Tuning a minibinder against 3-methyl-2-oxobutanoate dehydrogenase

The target is a bacterial 3-methyl-2-oxobutanoate dehydrogenase (2-methylpropanoyl-transferring).

Target sequence: MRVVESINRALHDLMQADLRLVVMGEDVLDPYGGAFKVTKGLSTAYQDRVWTTPISEGGIVGMAAGMALKGRPVIVELMFGDFIALAADQIINHAAKFRWMYNDQVEVPIIIRAPMGGRRGYGPTHSQSLEKHFCGVPGLTVFATHEYADPGALLHRALASRSPHLIIENKVMYSRPVLGTAALPHPADSDIVILTYGGCVEHAVAAANKLAEEEEIATTVVAVEQLSPFPGEEVLSQVGQCSRVLVVEEGSPGWGFASECARALIGRVKHFSALAGPNHPIPSSREWEDDLLPGVNAIQAACIDLFKKG

Starting binder sequence: MDYYEKYDEMYYLFGYLAELFLENGKKDPEARQEILKKAKEIAEKFDPEAAAVFLEFFEEKIR

In silico complex, binder last:
């Protein structure tokens, strides 16, 4: 089962189980089934509850938040997660705030799915990782899918919470097989822990395997699904007694996952390093994107440098 | 009134009408007509151009 199929199956199961659930987006109807085929078959099976609309991202999220304020679950697909900025007011100032504003008398079960990330050759406005701008927003949970867990199960967890969620889905990952957590490197005594999420997980795993084979460096890969609220207890538990940590993220440097990891690990590890995307826009070339975004070779090199520090 | 405050209210009101349609309007022709009337009032009150795609959505669902 591929990541896209895991999410699609979860959408079908959720709509079958909850007759109130509405799925909406810009181009989500059959036969198109969304830009990445995530909603394939859904409108054929649930015609009245799968809505396509040319409404802008702010309008879609705003309308969905209004429906969700009445307790109706709504899943919104943004065709290009890069344009989530057009919905930022509706997410931050409305959906995320409603429960508190209504003195816990309402639930706001809105889930926003946002495909993000590079390596598709889509250019500087369609290749971004913008999730960090929504982390730390009170009342909003931010998840990121990866193929070493069950992306469909993550969607089930988000909906069951009955609270606002942003789910980041790396575009390259949709075609990848779901491998499960047992496939993550987790040696008994690790020289290095890599903390990462989303589209970086596969590259971190490949680097960890090369480190074990070529350098005899034992590396654990920790792949988080929750970015915000920051999962501090999980991070500290998974790092354990390891004195060397590398954080890998795809977004631009600064103000992101690596900064929160550094804050959580102050005084607990001897050596900390981070890799991020470039401090400039992403070009329209898969080859250049592979050179600029954290990949296997860059992660392996950073781990070797980190190991030498003692 | 701030531009963003105006459109925030409009979007929320259309969300409320969508909820009314799902709960009542699919089965009740009088409820459908009342929802369409309210959608037109919202569009006129705030910004008919900005509301046009919402109004088209409701008109199609109510038909």
């Amino acid at each position: 089962m591929r990541v896209v199929e895991s999410i699609n199956r979860a959408l079908h199961d959720l709509m079958q189980a909850d007759l109130r659930l509405v799925v909406m987006g810009e181009d989500v109807l059959d036969p198109y089934g969304g830009a990445f085929k995530v909603t394939k078959g859904l409108s054929t099976a649930y015609q009245d509850r799968v809505w396509t609309t040319p409404i802008s991202e702010g309008g879609i999220v705003g309308m969905a938040a209004g429906m969700a304020l009445k307790g109706r679950p709504v899943i919104v697909e943004l065709m290009f997660g890069d344009f989530i900025a057009l919905a930022a007011d509706q997410i931050i100032n409305h959906a995320a705030k409603f429960r508190w504003m209504y003195n816990d008398q309402v639930e706001v079960p809105i889930i926003i799915r946002a495909p993000m990330g590079g390596r598709r050759g889509y250019g500087p406005t369609h290749s971004q990782s913008l999730e960090k701008h929504f982390c730390g927003v009170p009342g909003l949970t931010v998840f990121a899918t990866h193929e070493y867990a069950d992306p469909g199960a993550l969607l089930h967890r988000a909906l069951a919470s009955r609270s606002p969620h942003l789910i980041i889905e790396n575009k390259v990952m949709y075609s990848r097989p779901v491998l499960g957590t047992a496939a993550l490197p987790h040696p008994a005594d690790s020289d290095i822990v890599i903390l990462t999420y989303g589209g970086c997980v596969e590259h971190a795993v490949a680097a960890a395997n090369k480190l074990a084979e070529e350098e005899e460096i034992a590396t654990t890969v920790v792949a988080v699904e929750q970015l915000s609220p920051f999962p501090g207890e999980e991070v500290l538990s998974q790092v354990g007694q390891c004195s060397r940590v590398l954080v890998v993220e795809e977004g631009s440097p600064g103000w992101g996952f690596a900064s929160e990891c550094a804050r959580a690990l102050i005084g607990r590890v001897k050596h900390f390093s981070a890799l991020a995307g470039p401090n400039h826009p992403i070009p329209s070339s898969r080859e250049w994107e592979d050179d600029l975004l954290p990949g296997v070779n860059a992660i392996q090199a950073a781990c070797i440098d980190l190991f030498k520090k003692g | 009134m701030d531009y963003y405050e105006k459109y925030d209210e409009m979007y929320y009101l259309f969300g409320y009408l969508a909820e009314l349609f799902l709960e009542n309007g699919k089965k009740d022709p009088e409820a459908r007509q009342e929802i369409l009337k309210k959608a037109k009032e919202i569009a006129e009150k705030f910004d008919p151009e900005a509301a046009a795609v919402f109004l088209e959505f409701f008109e199609e669902k109510i038909r």

All structures and binding effects described here are computed predictions, with no laboratory measurement behind them.

Step 1. We begin with G15→E, at a glycine in the binder's first helix that only grazes target M63, G66 and M67. The substitution makes predicted binding weaker, so we keep the starting design. The variant has no reliable modelled pose, but a plausible reading is that glutamate brings bulk and charge to a close, largely nonpolar surface.

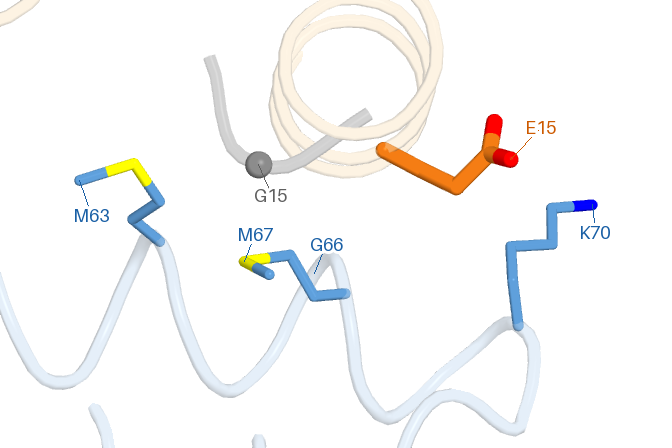
G15→E beside target M63, G66, M67 and K70, with the old side chain in gray, the new one in orange and target residues in blue. These views use one predicted model apiece and draw its polar contacts as dashes; the description keeps to bonds found in a majority of the models.

Step 2. Next comes A18→G + L22→F + K26→R, all in the first helix. Binder A18 rests on target W51 and M67, binder L22 lies against target W51 and R72, and binder K26 forms a salt bridge with target D48. Predicted binding under this combination is impaired, and we discard it. No trustworthy pose emerges. Glycine may destabilize the helix, or phenylalanine may crowd its neighbours, but the effects cannot be separated.

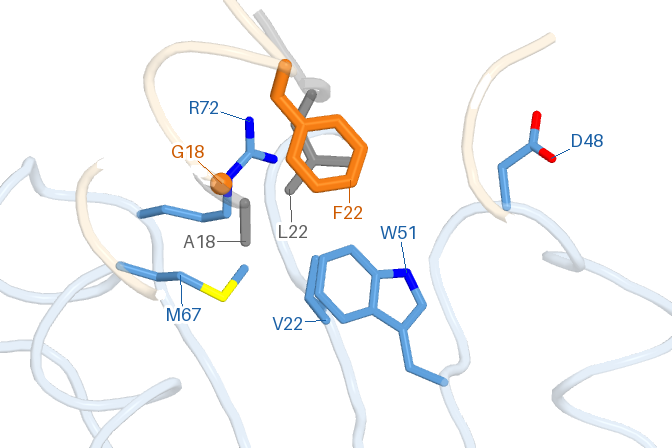
L22→F and A18→G, with target V22, D48, W51, M67 and R72.

Step 3. G15→K returns to the binder glycine lying just off target M63, G66 and M67. For this binder, lysine is predicted to hinder binding, so glycine stays. Again the binder cannot be placed with confidence. Since both charges fare poorly, the likely trouble is side-chain size or the burial of any charge.

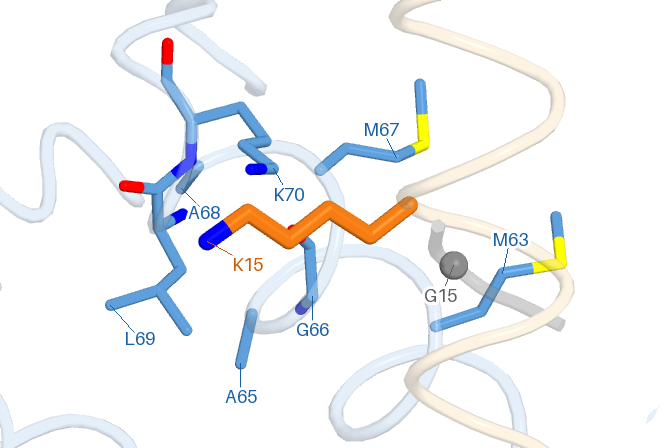
G15→K laid onto the earlier design's pose, near target M63, G66, M67 and K70.

Step 4. L22→I reshapes the binder leucine that meets target W51 and R72. The expected affinity trails that of the best design so far, still the starting sequence, and we retain leucine. There is no dependable pose to inspect. Isoleucine branches closer to the backbone, which may suit both the helix and this patch less well.

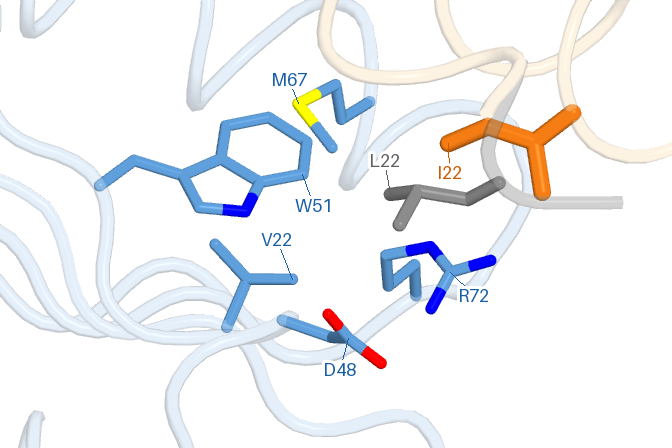
L22→I among target V22, D48, W51, M67 and R72.

Step 5. Y11→F + E19→K + F57→L involves two helices. In the first, binder Y11 covers target G58, G59, G62 and Q90, while binder E19 forms salt bridges with target R20 and R72 and touches target K70. In the third, binder F57 contacts target W51 and M63. Together the substitutions weaken modelled binding, and none is kept. The pose is uncertain. Lysine facing a positively charged patch is a reasonable suspect, though it is not tested alone.

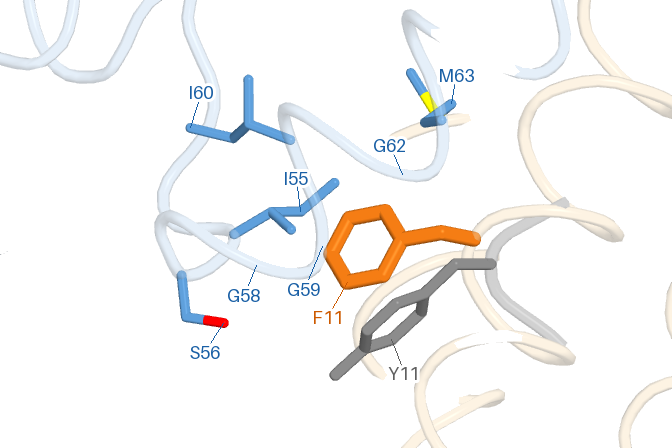
Y11→F laid onto the earlier design's pose, near target I55, G58, G59, G62 and M63.

Step 6. E19→N puts a shorter, neutral side chain in place of the binder glutamate paired with target R20 and R72. Computed binding is improved, and this becomes the best design so far. Binder N19 nestles against target M67 and hydrogen-bonds to its backbone and to target R72. Elsewhere, binder F14 gains contact with target M63, while binder Y16 loses target K70. Well-placed hydrogen bonds and closer packing seem to be worth more here than the salt bridges.

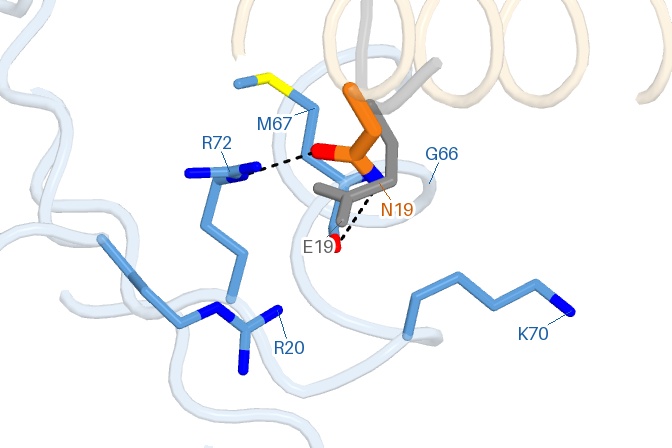
E19→N with target R20, G66, M67, K70 and R72.

Step 7. Y16→F removes the hydroxyl from a first-helix tyrosine that now has no lasting contact with the target. The substitution is predicted to help binding, and we carry it forward with binder N19. The new ring lies against target G66, L69 and K70. Without a hydroxyl to keep solvated, it probably settles more easily onto the leucine and the lysine's hydrocarbon stem.

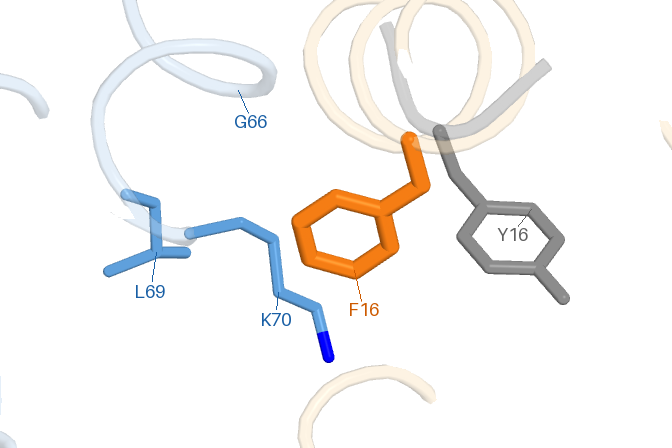
Y16→F with target G66, L69 and K70.

Step 8. Now consider Y11→R + Q33→K + V53→L. Binder Y11 sits on target G58, G59, G62 and Q90, binder Q33 in the second helix has no consistent target partner, and binder V53 in the third touches target P54 and I55. Predicted affinity falls short of the best design so far, so we drop the set. Binder R11 keeps the glycine contacts but loses target Q90, binder K33 remains unengaged, and binder L53 has the same partners as valine. Placing a charge over the glycines may be costly, though no substitution is isolated.

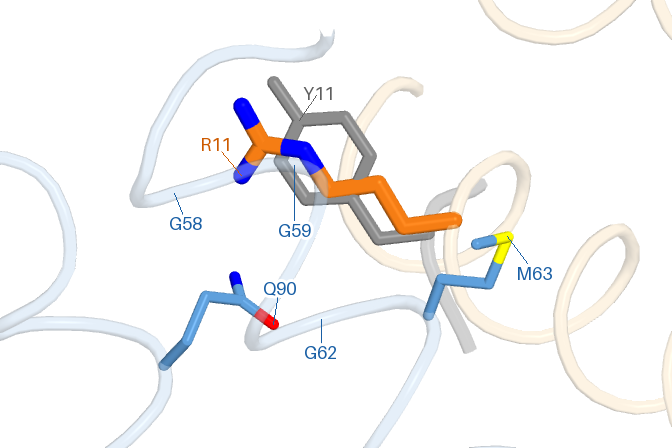
Y11→R with target G58, G59, G62, M63 and Q90.

Step 9. Y11→L + K26→Y + V53→A alters the binder residues that meet, respectively, the target's glycine patch and Q90, its D48, and its P54 and I55. The combination makes predicted binding stronger, and all three join the best design so far. Binder L11 touches target G62 and Q90, and binder A53 retains valine's partners. Binder Y26 leans on target D48, trading the salt bridge for hydrogen bonds to that residue's backbone and to target W51. Binder Y12 also gains a hydrogen bond to target Q90. These bonds may explain the gain, but the credit belongs to the set.

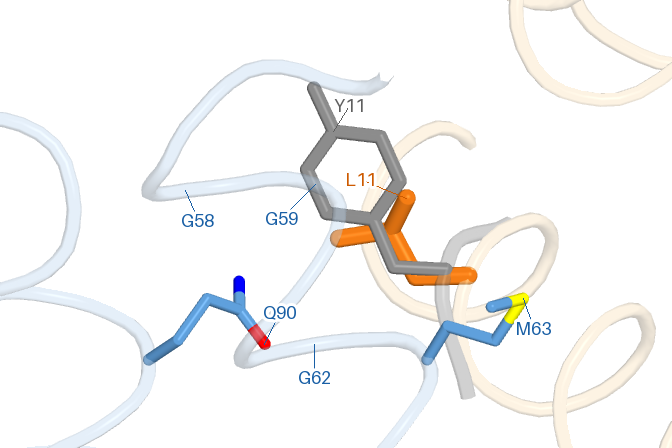
Y11→L with target G58, G59, G62, M63 and Q90.

Step 10. K61→Q changes a lysine near the end of the binder's third helix that rests against target W51. Binding is impaired in the prediction, so lysine remains. Glutamine only brushes target W51 and T52, suggesting that lysine's longer hydrocarbon stretch provides useful packing against the tryptophan.

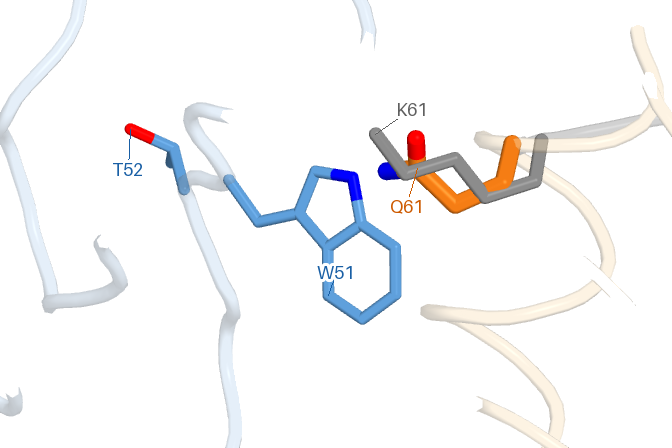
K61→Q with target W51 and T52.

Step 11. N19→L replaces the binder asparagine that hydrogen-bonds to the target's M67 backbone and R72. For this binder, leucine is expected to hinder binding greatly, and we keep asparagine. Leucine touches target M67, K70 and R72 but can form neither hydrogen bond. Because the two side chains are similar in size, the loss points to those polar interactions.

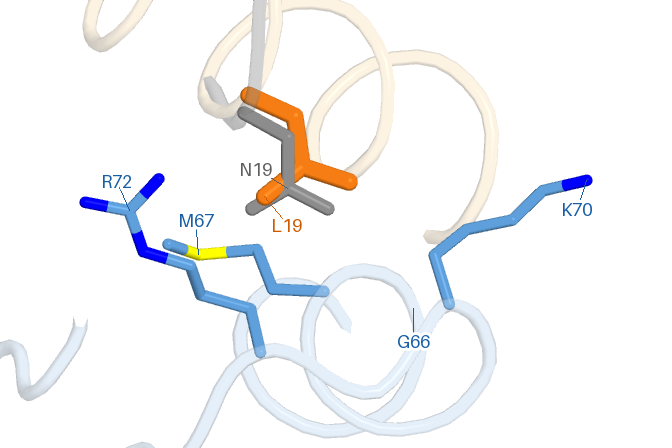
N19→L with target G66, M67, K70 and R72.

Step 12. F57→E exchanges the binder ring that now lies on target W51, T53 and I55 for an acid. The computed affinity trails far behind that of the best design so far, and phenylalanine stays. Glutamate still touches target W51 and T53 and hydrogen-bonds to the backbone of target T52, while binder K61 gains bonds to the backbone of target Q47 and V50. However, contact with target I55 disappears, and binder D8, L11 and L22 lose packing against target H94, Q90 and V22, respectively. Extra hydrogen bonds apparently cannot repay the loss of a hydrophobic anchor.

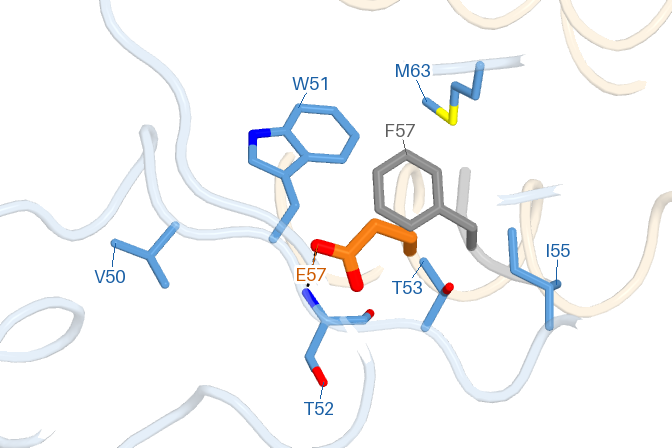
F57→E with target V50, W51, T52, T53, I55 and M63.

Step 13. A18→V + N19→L + K61→Q pairs two familiar substitutions with one at the binder alanine touching target W51 and M67. As before, binder N19 bonds to target M67 and R72, and binder K61 meets target W51. The trio makes predicted binding much weaker and is set aside. No convincing pose is found. Since N19→L and K61→Q are each unfavorable alone, this result says little about valine.

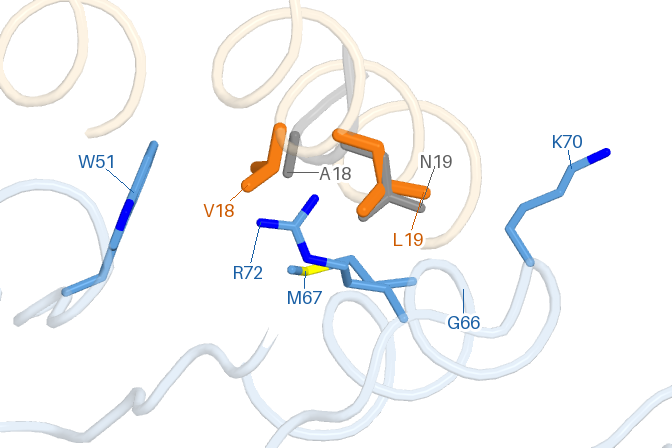
N19→L and A18→V, with target W51, G66, M67, K70 and R72.

Step 14. A18→V alone enlarges the binder side chain that sits against target W51 and M67. Modelled binding is severely impaired, so we keep alanine. Valine retains both partners and adds target M63, and binder F21 reaches target W51. Yet binder L22 loses target V22, and binder Y26 loses its hydrogen bond to target W51. The bulkier, branched residue probably shifts the helix enough to disturb its neighbours.

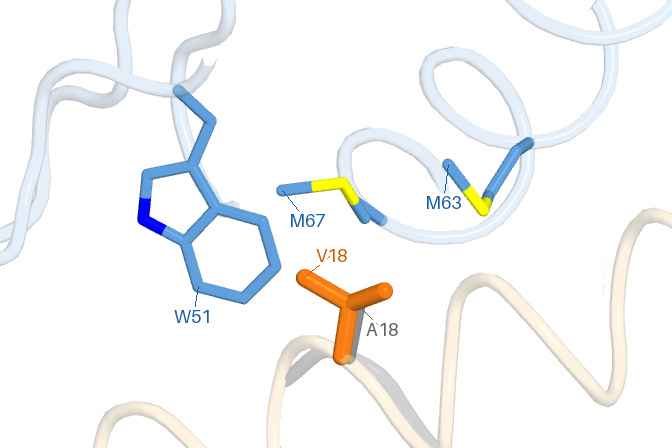
A18→V with target W51, M63 and M67.

The best design overall comes from step 9 and carries Y11→L + Y16→F + E19→N + K26→Y + V53→A. It is predicted to bind far better than the starting design, with a confidently modelled interface.

Final binder sequence: MDYYEKYDEMLYLFGFLANLFLENGYKDPEARQEILKKAKEIAEKFDPEAAAAFLEFFEEKIR

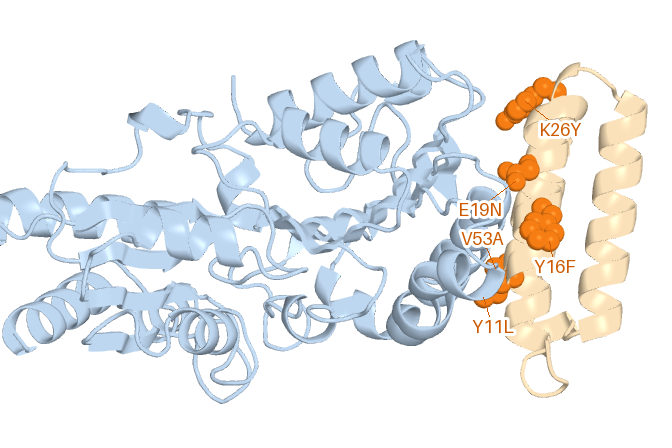
The whole final complex, with the target in pale blue, the binder in pale orange and side chains that differ from the start as orange spheres.

For this target, the predictions favor a binder whose first and third helices fit closely over a mostly nonpolar surface around target W51, I55, M63 and M67. On the binder, that means small residues at G15 and A18, hydrophobic rings at F16 and F57, leucine at 22, and the long side chain of K61. Binder position 19 does best with asparagine, which can hydrogen-bond to both the target backbone and target R72. Binder L11, Y26 and A53 are favored as a group. Binder D8, Y12, F14, E23, F54 and E56 also contact the target, but their preferences are untested.

The predictions argue against long, charged residues at binder position 15, branching near the backbone at 18 or 22, leucine at 19, an acid at 57 and glutamine at 61. They favor a snug fit with well-placed hydrogen bonds over new contacts gained at the expense of existing ones.